Let's begin with an aspartate. It sat in a loop, right beside a proline, on an anti-sigma factor antagonist from Dermacoccaceae. That protein was our target, and the binder facing it was a nanobody.

The target's sequence was: MKDCPGDATDLTPKGPPVTDLDITGTDEGDFTVVRLVGDVDVSAAARLRDGLGRLITAPDEKVLVDLTDVPFLDSTGLGVLVARLKQLRQGGGDLGLVVPSERLMRNLRITGLDRVFNVYGSVREAVSGK

The nanobody started as: QWQLVESGGGLVQAGGSLRLSCTASGFIFSIIVMGWYRQTAGNEREWVALIISSGEILYADSVKGRFTISRDNAKNTVYLQMNSLKPEDTAVYYCTARTITRGGNLNRYWGQGTPVTVSS

Here is the predicted structure of the unmutated complex.
Amino acid sequence: MKDCPGDATDLTPKGPPVTDLDITGTDEGDFTVVRLVGDVDVSAAARLRDGLGRLITAPDEKVLVDLTDVPFLDSTGLGVLVARLKQLRQGGGDLGLVVPSERLMRNLRITGLDRVFNVYGSVREAVSGK
Amino acid sequence: QWQLVESGGGLVQAGGSLRLSCTASGFIFSIIVMGWYRQTAGNEREWVALIISSGEILYADSVKGRFTISRDNAKNTVYLQMNSLKPEDTAVYYCTARTITRGGNLNRYWGQGTPVTVSS
Repeated sequence: MKDCPGDATDLTPKGPPVTDLDITGTDEGDFTVVRLVGDVDVSAAARLRDGLGRLITAPDEKVLVDLTDVPFLDSTGLGVLVARLKQLRQGGGDLGLVVPSERLMRNLRITGLDRVFNVYGSVREAVSGK
Repeated sequence: QWQLVESGGGLVQAGGSLRLSCTASGFIFSIIVMGWYRQTAGNEREWVALIISSGEILYADSVKGRFTISRDNAKNTVYLQMNSLKPEDTAVYYCTARTITRGGNLNRYWGQGTPVTVSS
């Protein structure tokens, strides 16, 4: 009798291989725009923290975190963003979110964080002052 | 009309000192940050020292212990005392202010810039 390799010793790695969060920055007007691509969760928290530290070089910066290509954002990822928001606000800056996804927007509302962050539908909206 | 008027730049030998000043006037909205950025040729402006409306003072690592920022609220003026100057401090120094509107919008303002040259 031949065992199916996946049945008796199925130690398939939990979920698919971890895809590294991609973090890039550009300047748009007075904003530093930080674009995230990929999931923002516990596995990405250190990478997000380090990437924000690299891209945010002054305490009084206006930052936009663009979540357009972020399929999943959990409480650990949100915690990293809140910590940076607090630091920037203490320095006279700010950290806003670009959230075009209604699903992510609902998650922000459930946590009350839509009232903590300045939230925009697009980078263009934020840069134009809308 | 708002103004940020800088003065105090110039040419100085390495190890020397300069004192920059910046006077703010004509701002409609509350100023919540004042301070200094600098720019070398071919590079982006970088922050140097800031005074926050809370009273907190912040310095870039490259200038800590050598530069001192202070404020005279009666004159609405900030000063940057630059001691132990190095050739790498050579830059155009820009006074900056950040205001906040009643709607919570942050705006940034720049002075004209004052050149500082530190010769070896």

Every structure here came from a model, and every effect on binding was predicted from those structures, with nothing measured. Residue numbers simply run along each chain, without an antibody numbering scheme.

Our aspartate was the target's D60. In the starting model, the nanobody's Y37 hydrogen-bonded to it, R108 formed a salt bridge with it, and R98 bonded to its backbone. The neighbouring P59 lay against the nanobody's W47, L50 and L58. Nearby, the target offered K62 and a glycine-rich stretch from Q90 to G93. Each variant was built on the best design so far, which I'll call the working design, and compared with it.

The first variant combined I52Y in CDR2 with R108N in CDR3, and it ranked far lower. I52 had rested on the target's G91, and R108 had paired with D60. The variant could not be placed reliably, so its contacts were unknown. A bulky ring beside the glycines or the missing positive charge could each have been responsible.

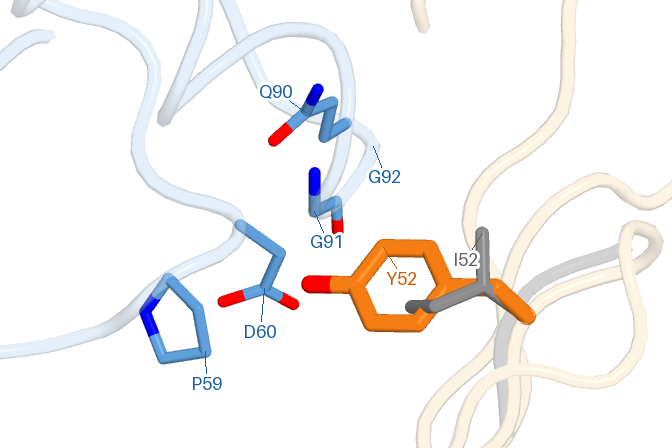
The I52Y mutation is laid onto the earlier pose near target P59, D60 and Q90 to G92, with the old side chain gray, the new one orange and target residues blue. Throughout, dashed lines are the polar contacts of just the one model drawn; the text goes by what most predictions agree on, which may be fewer bonds.

Next came R98N with R108Y, both in CDR3, and predicted affinity decreased sharply. The two arginines had formed salt bridges with the target's D30 and D60, respectively. No dependable pose emerged, but neither replacement was charged, which plausibly left those aspartates without partners.

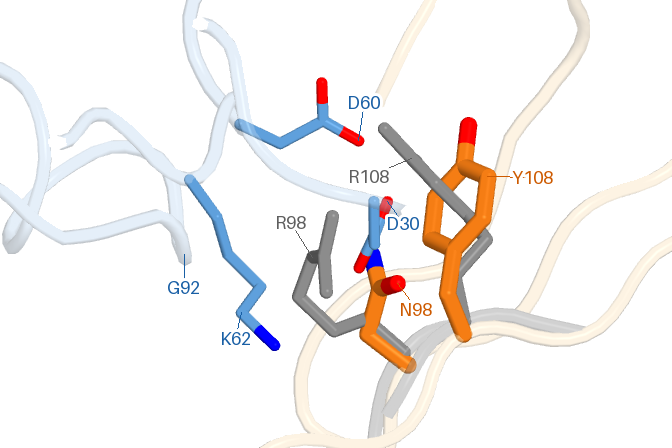
R98N and R108Y are overlaid on the earlier pose, with target D30, D60, K62 and G92.

What about I52H alone? That brought a large predicted loss. Isoleucine had packed on the target's G91, while histidine's position was unresolved. Glycine has no side chain, so a partner lies almost directly on the backbone, and a rigid ring may have fitted poorly there.

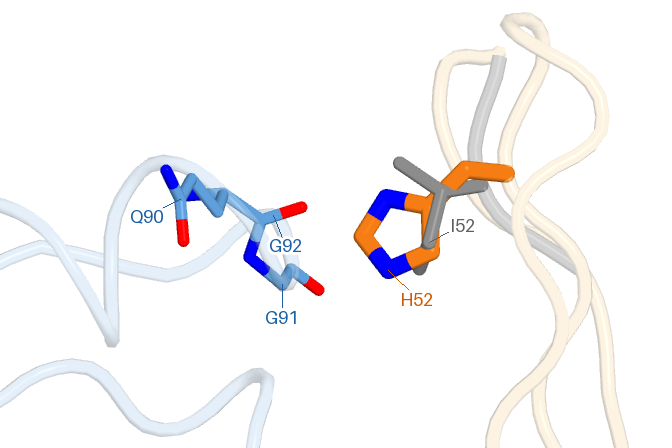
I52H is shown on the earlier pose beside target Q90, G91 and G92.

Pairing L58V in CDR2 with R108N made the modelled interaction much weaker. Leucine had lain against the target's P59 and arginine had reached D60, and there was no trustworthy arrangement to compare with those contacts. Valine is shorter than leucine, and asparagine is both short and neutral, so either mutation might have given up a hold on this loop.

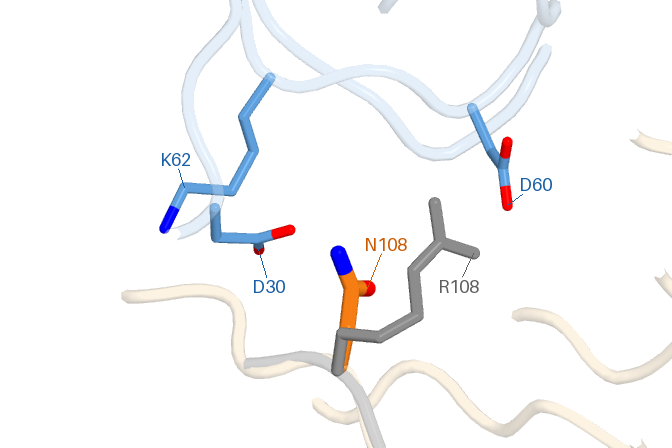
R108N is superimposed on the earlier pose, near target D30, D60 and K62.

Then R98K was tried by itself, and it ranked far lower. Besides pairing with the target's D30, the arginine had bonded to the backbone of D60 and packed on K62, despite their like charges. Lysine preserved the charge, yet the model found no convincing way to seat the nanobody. I would infer that arginine's reach, or its flat group of hydrogen-bond donors, mattered too.

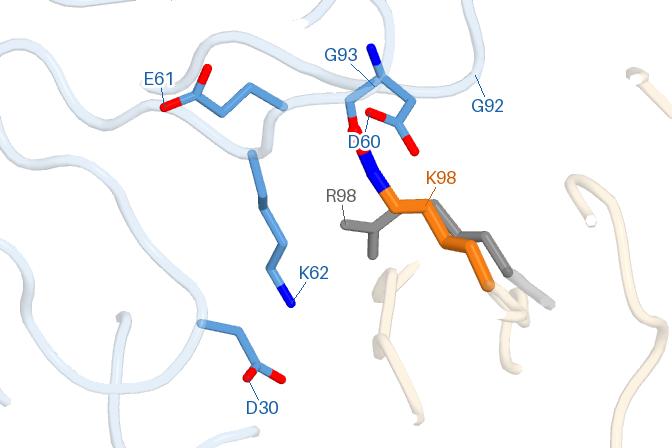
This view of R98K includes target D30, D60, E61, K62, G92 and G93.

At the same position, R98N alone gave a steep decrease in predicted affinity. Its contacts could not be assigned, but asparagine was probably too short to span the target's D30, D60 and K62 as arginine had. So this half of the earlier double mutation was enough for a large loss.

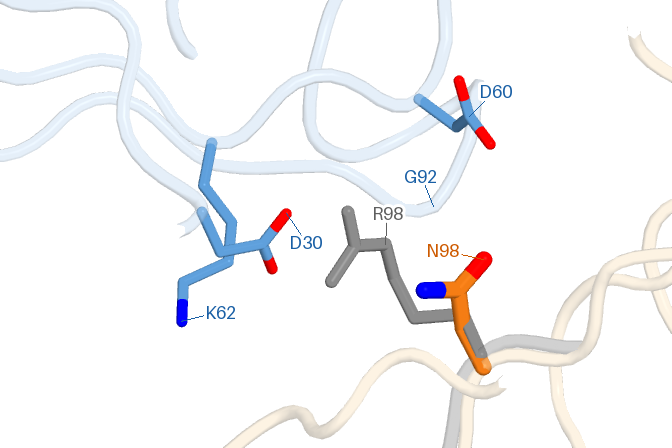
R98N is placed on the earlier pose among target D30, D60, K62 and G92.

The other half, R108Y, was also expected to hurt badly on its own. Tyrosine can donate a hydrogen bond, but it cannot replace the salt bridge that arginine had made with the target's D60. The pose was again uncertain, though the result suggested that this position needed a positive charge.

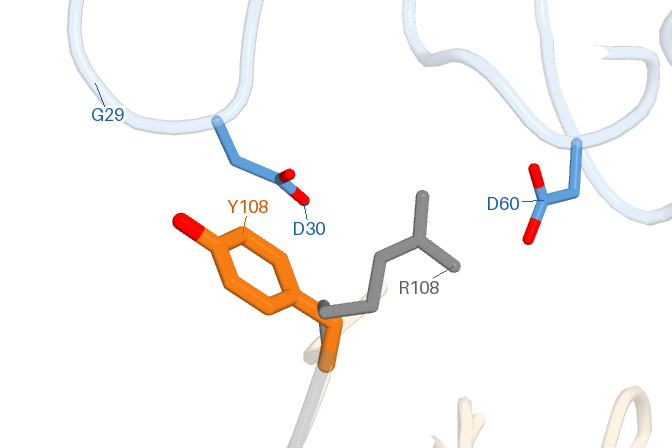
R108Y is drawn on the earlier pose with target G29, D30 and D60.

Back in CDR2, the next mutation was I52N, and predicted affinity increased. Where isoleucine had packed on the target's G91, asparagine hydrogen-bonded to the backbone of Q90. Elsewhere, the nanobody's R98 gained a bond to the backbone of target G92, and its framework E44 was no longer close to the like-charged target D27. A small amide seemed to suit this exposed backbone better than a hydrocarbon or a ring. I52N became part of the working design.

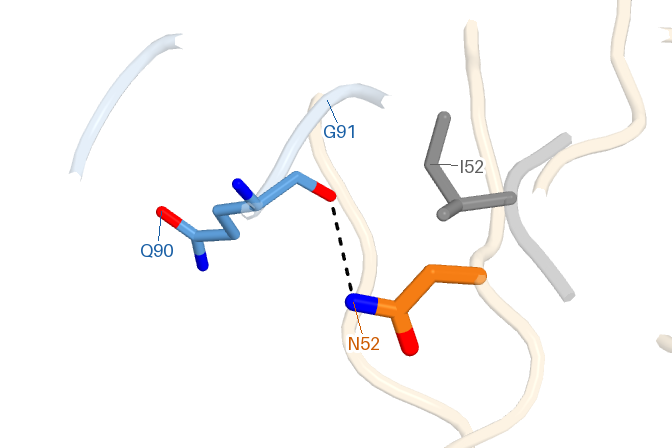
I52N appears next to target Q90 and G91.

On that background, L106A in CDR3 produced a large predicted loss. Leucine had packed against the target's K62 and G93, while its own backbone hydrogen-bonded to K62. Alanine could in principle have kept that bond, so lost side-chain packing was the likelier cause, although there was no reliable structure to confirm it.

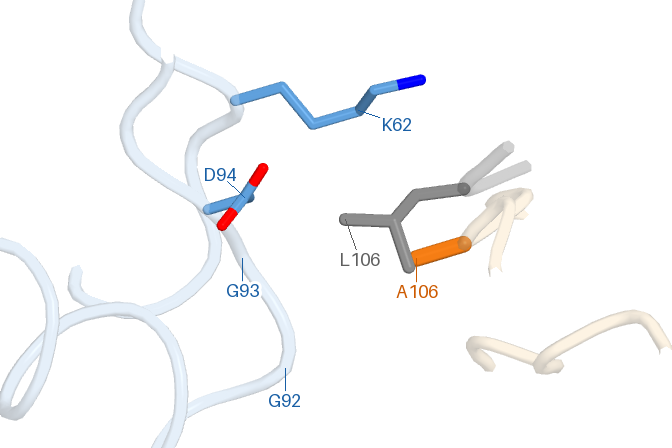
L106A is seen with target K62, G92, G93 and D94.

With L50Y in CDR2, the modelled interaction got far weaker. Leucine had touched both P59 and D60 of the target, in the middle of the interface. Tyrosine's contacts remained undetermined, but its larger ring may have crowded the loop.

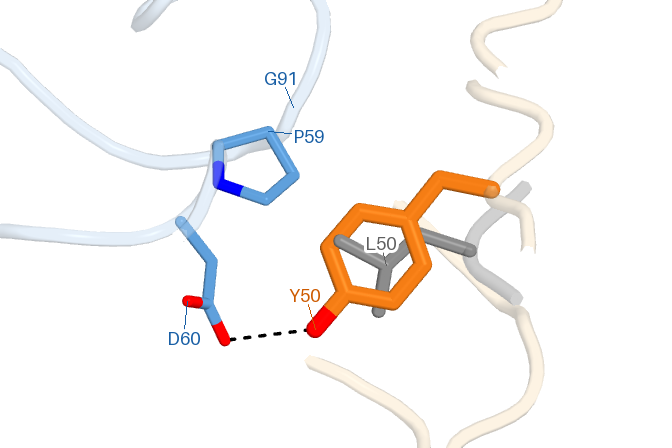
L50Y is shown alongside target P59, D60 and G91.

The following variant carried L106W and ranked far below the working design. Leucine's fit against the target's K62 and G93 gave way to an unsettled pose. Since both a smaller and a larger side chain had fared poorly, this spot appeared to call for something close to leucine's size and shape.

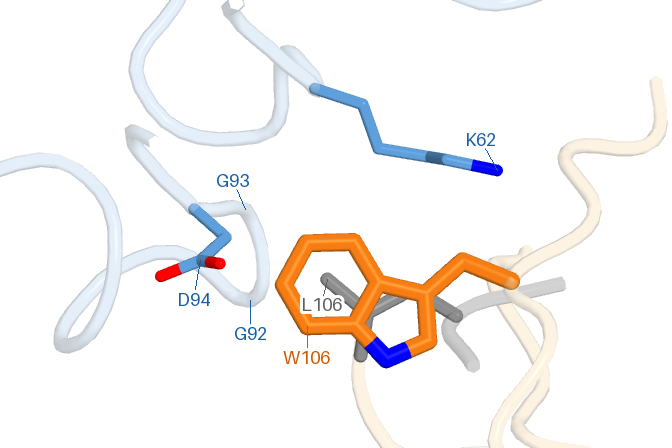
L106W is pictured with target K62 and G92 to D94.

Then E56V in CDR2 arrived together with R108K, for a predicted gain. Glutamate had packed on the target's Q90, which valine only grazed, and lysine kept the salt bridge to D60. The nanobody's V33 also lost its contact with target G92. These contacts did not explain the gain, and neither mutation was tested alone. Still, unlike asparagine or tyrosine, lysine preserved the charge facing D60. Both mutations joined I52N in the working design.

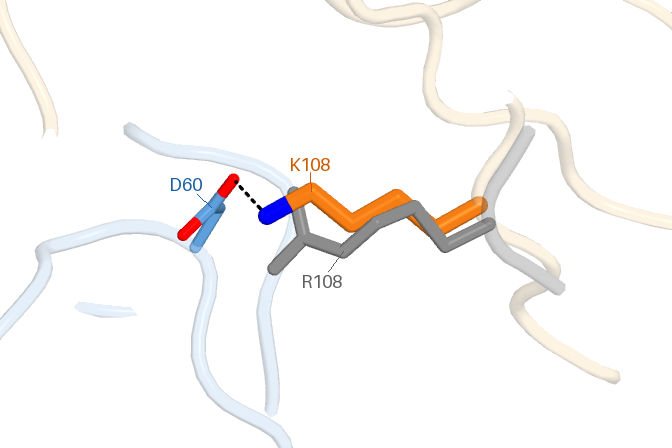
R108K is shown opposite target D60.

Now consider N105Y in CDR3, where predicted affinity decreased. Asparagine had just brushed the target's G129, near the end of that chain, whereas tyrosine packed on it and hydrogen-bonded to its backbone. Notice that the variant gained contacts here and still ranked lower, so the contacts offered no explanation.

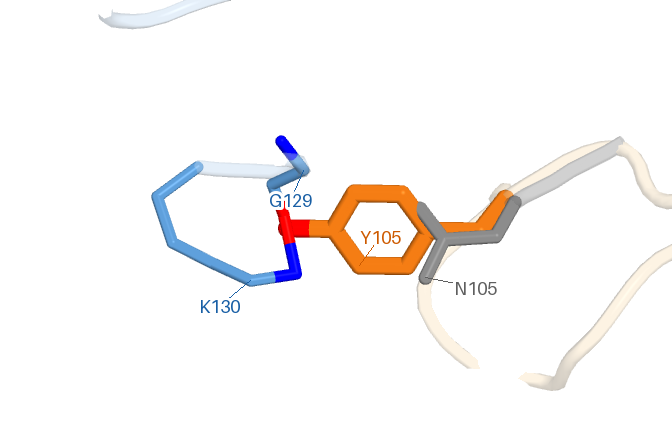
N105Y is drawn beside target G129 and K130.

L58Y together with L106D was expected to hurt a great deal. The first leucine had covered the target's P59, the second had met K62 and G93, and neither replacement could be located with confidence. You might have imagined aspartate pairing with K62, but it also removed much of leucine's nonpolar surface. That reading fitted the other variants at 106, though the tyrosine could have contributed.

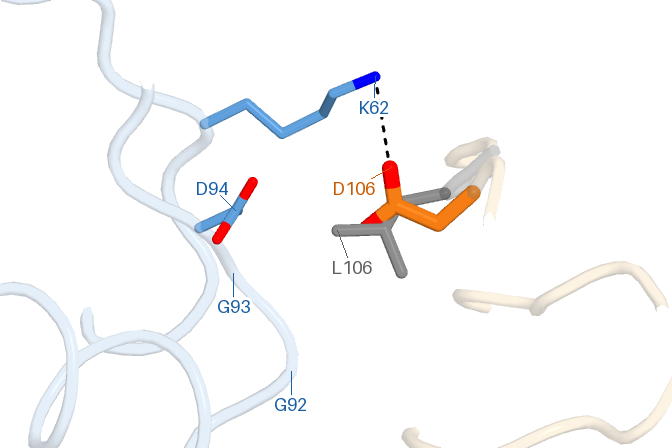
L106D is displayed with target K62, G92, G93 and D94.

Another variant combined N105Y with K108R, and the predicted loss was large. This time tyrosine packed on the target's K130, in place of asparagine's light touch on G129. The restored arginine kept the salt bridge to D60 and added a bond to its backbone, so the contacts again gave no clear reason. The loss exceeded that of N105Y alone, suggesting that lysine suited position 108 better, at least alongside this tyrosine.

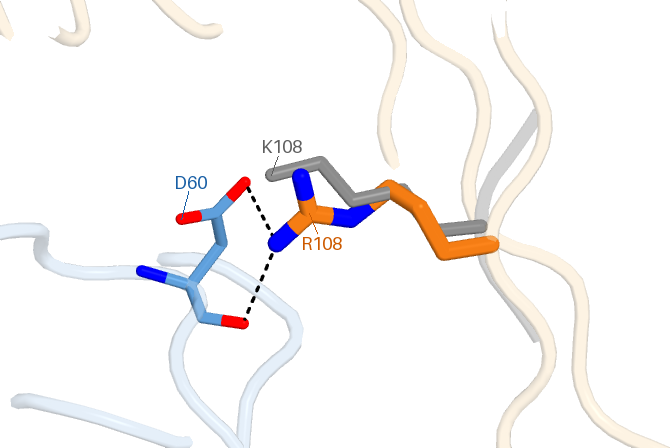
K108R is viewed together with target D60.

The best design overall therefore carried I52N, E56V and R108K. It ranked far higher than the starting nanobody, and its interface was predicted with moderate confidence.

Its sequence was: QWQLVESGGGLVQAGGSLRLSCTASGFIFSIIVMGWYRQTAGNEREWVALINSSGVILYADSVKGRFTISRDNAKNTVYLQMNSLKPEDTAVYYCTARTITRGGNLNKYWGQGTPVTVSS

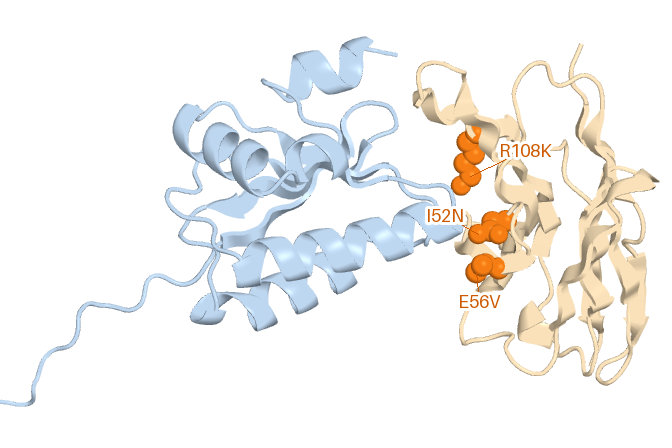
The whole final complex shows the target in pale blue and the nanobody in pale orange, with the side chains from I52N, E56V and R108K as orange spheres.

So what did this target want from a binder? Around its D60, the predictions favored a positive side chain at nanobody position 108, with lysine in the best design. At 98 they favored arginine specifically, which ended up bonded to the backbones of target D60 and G92. Against the glycine-rich stretch they preferred a small amide at 52, able to bond to the backbone of Q90. They also favored keeping leucine at 50, on target P59 and D60, and at 106, on K62 and G93. The nanobody's framework Y37 and W47 held the loop from T57 to D60, and its V33 touched G91, but these were never varied. Its L58, on P59, changed only alongside other mutations.

The predictions argued against neutral residues at 108, shorter replacements at 98, rings at 50 or 52, tyrosine at 105, and much smaller or larger side chains at 106. They favored a binder that met the aspartate with a positive charge, met the exposed backbone with hydrogen bonds, and packed around both with medium-sized nonpolar side chains.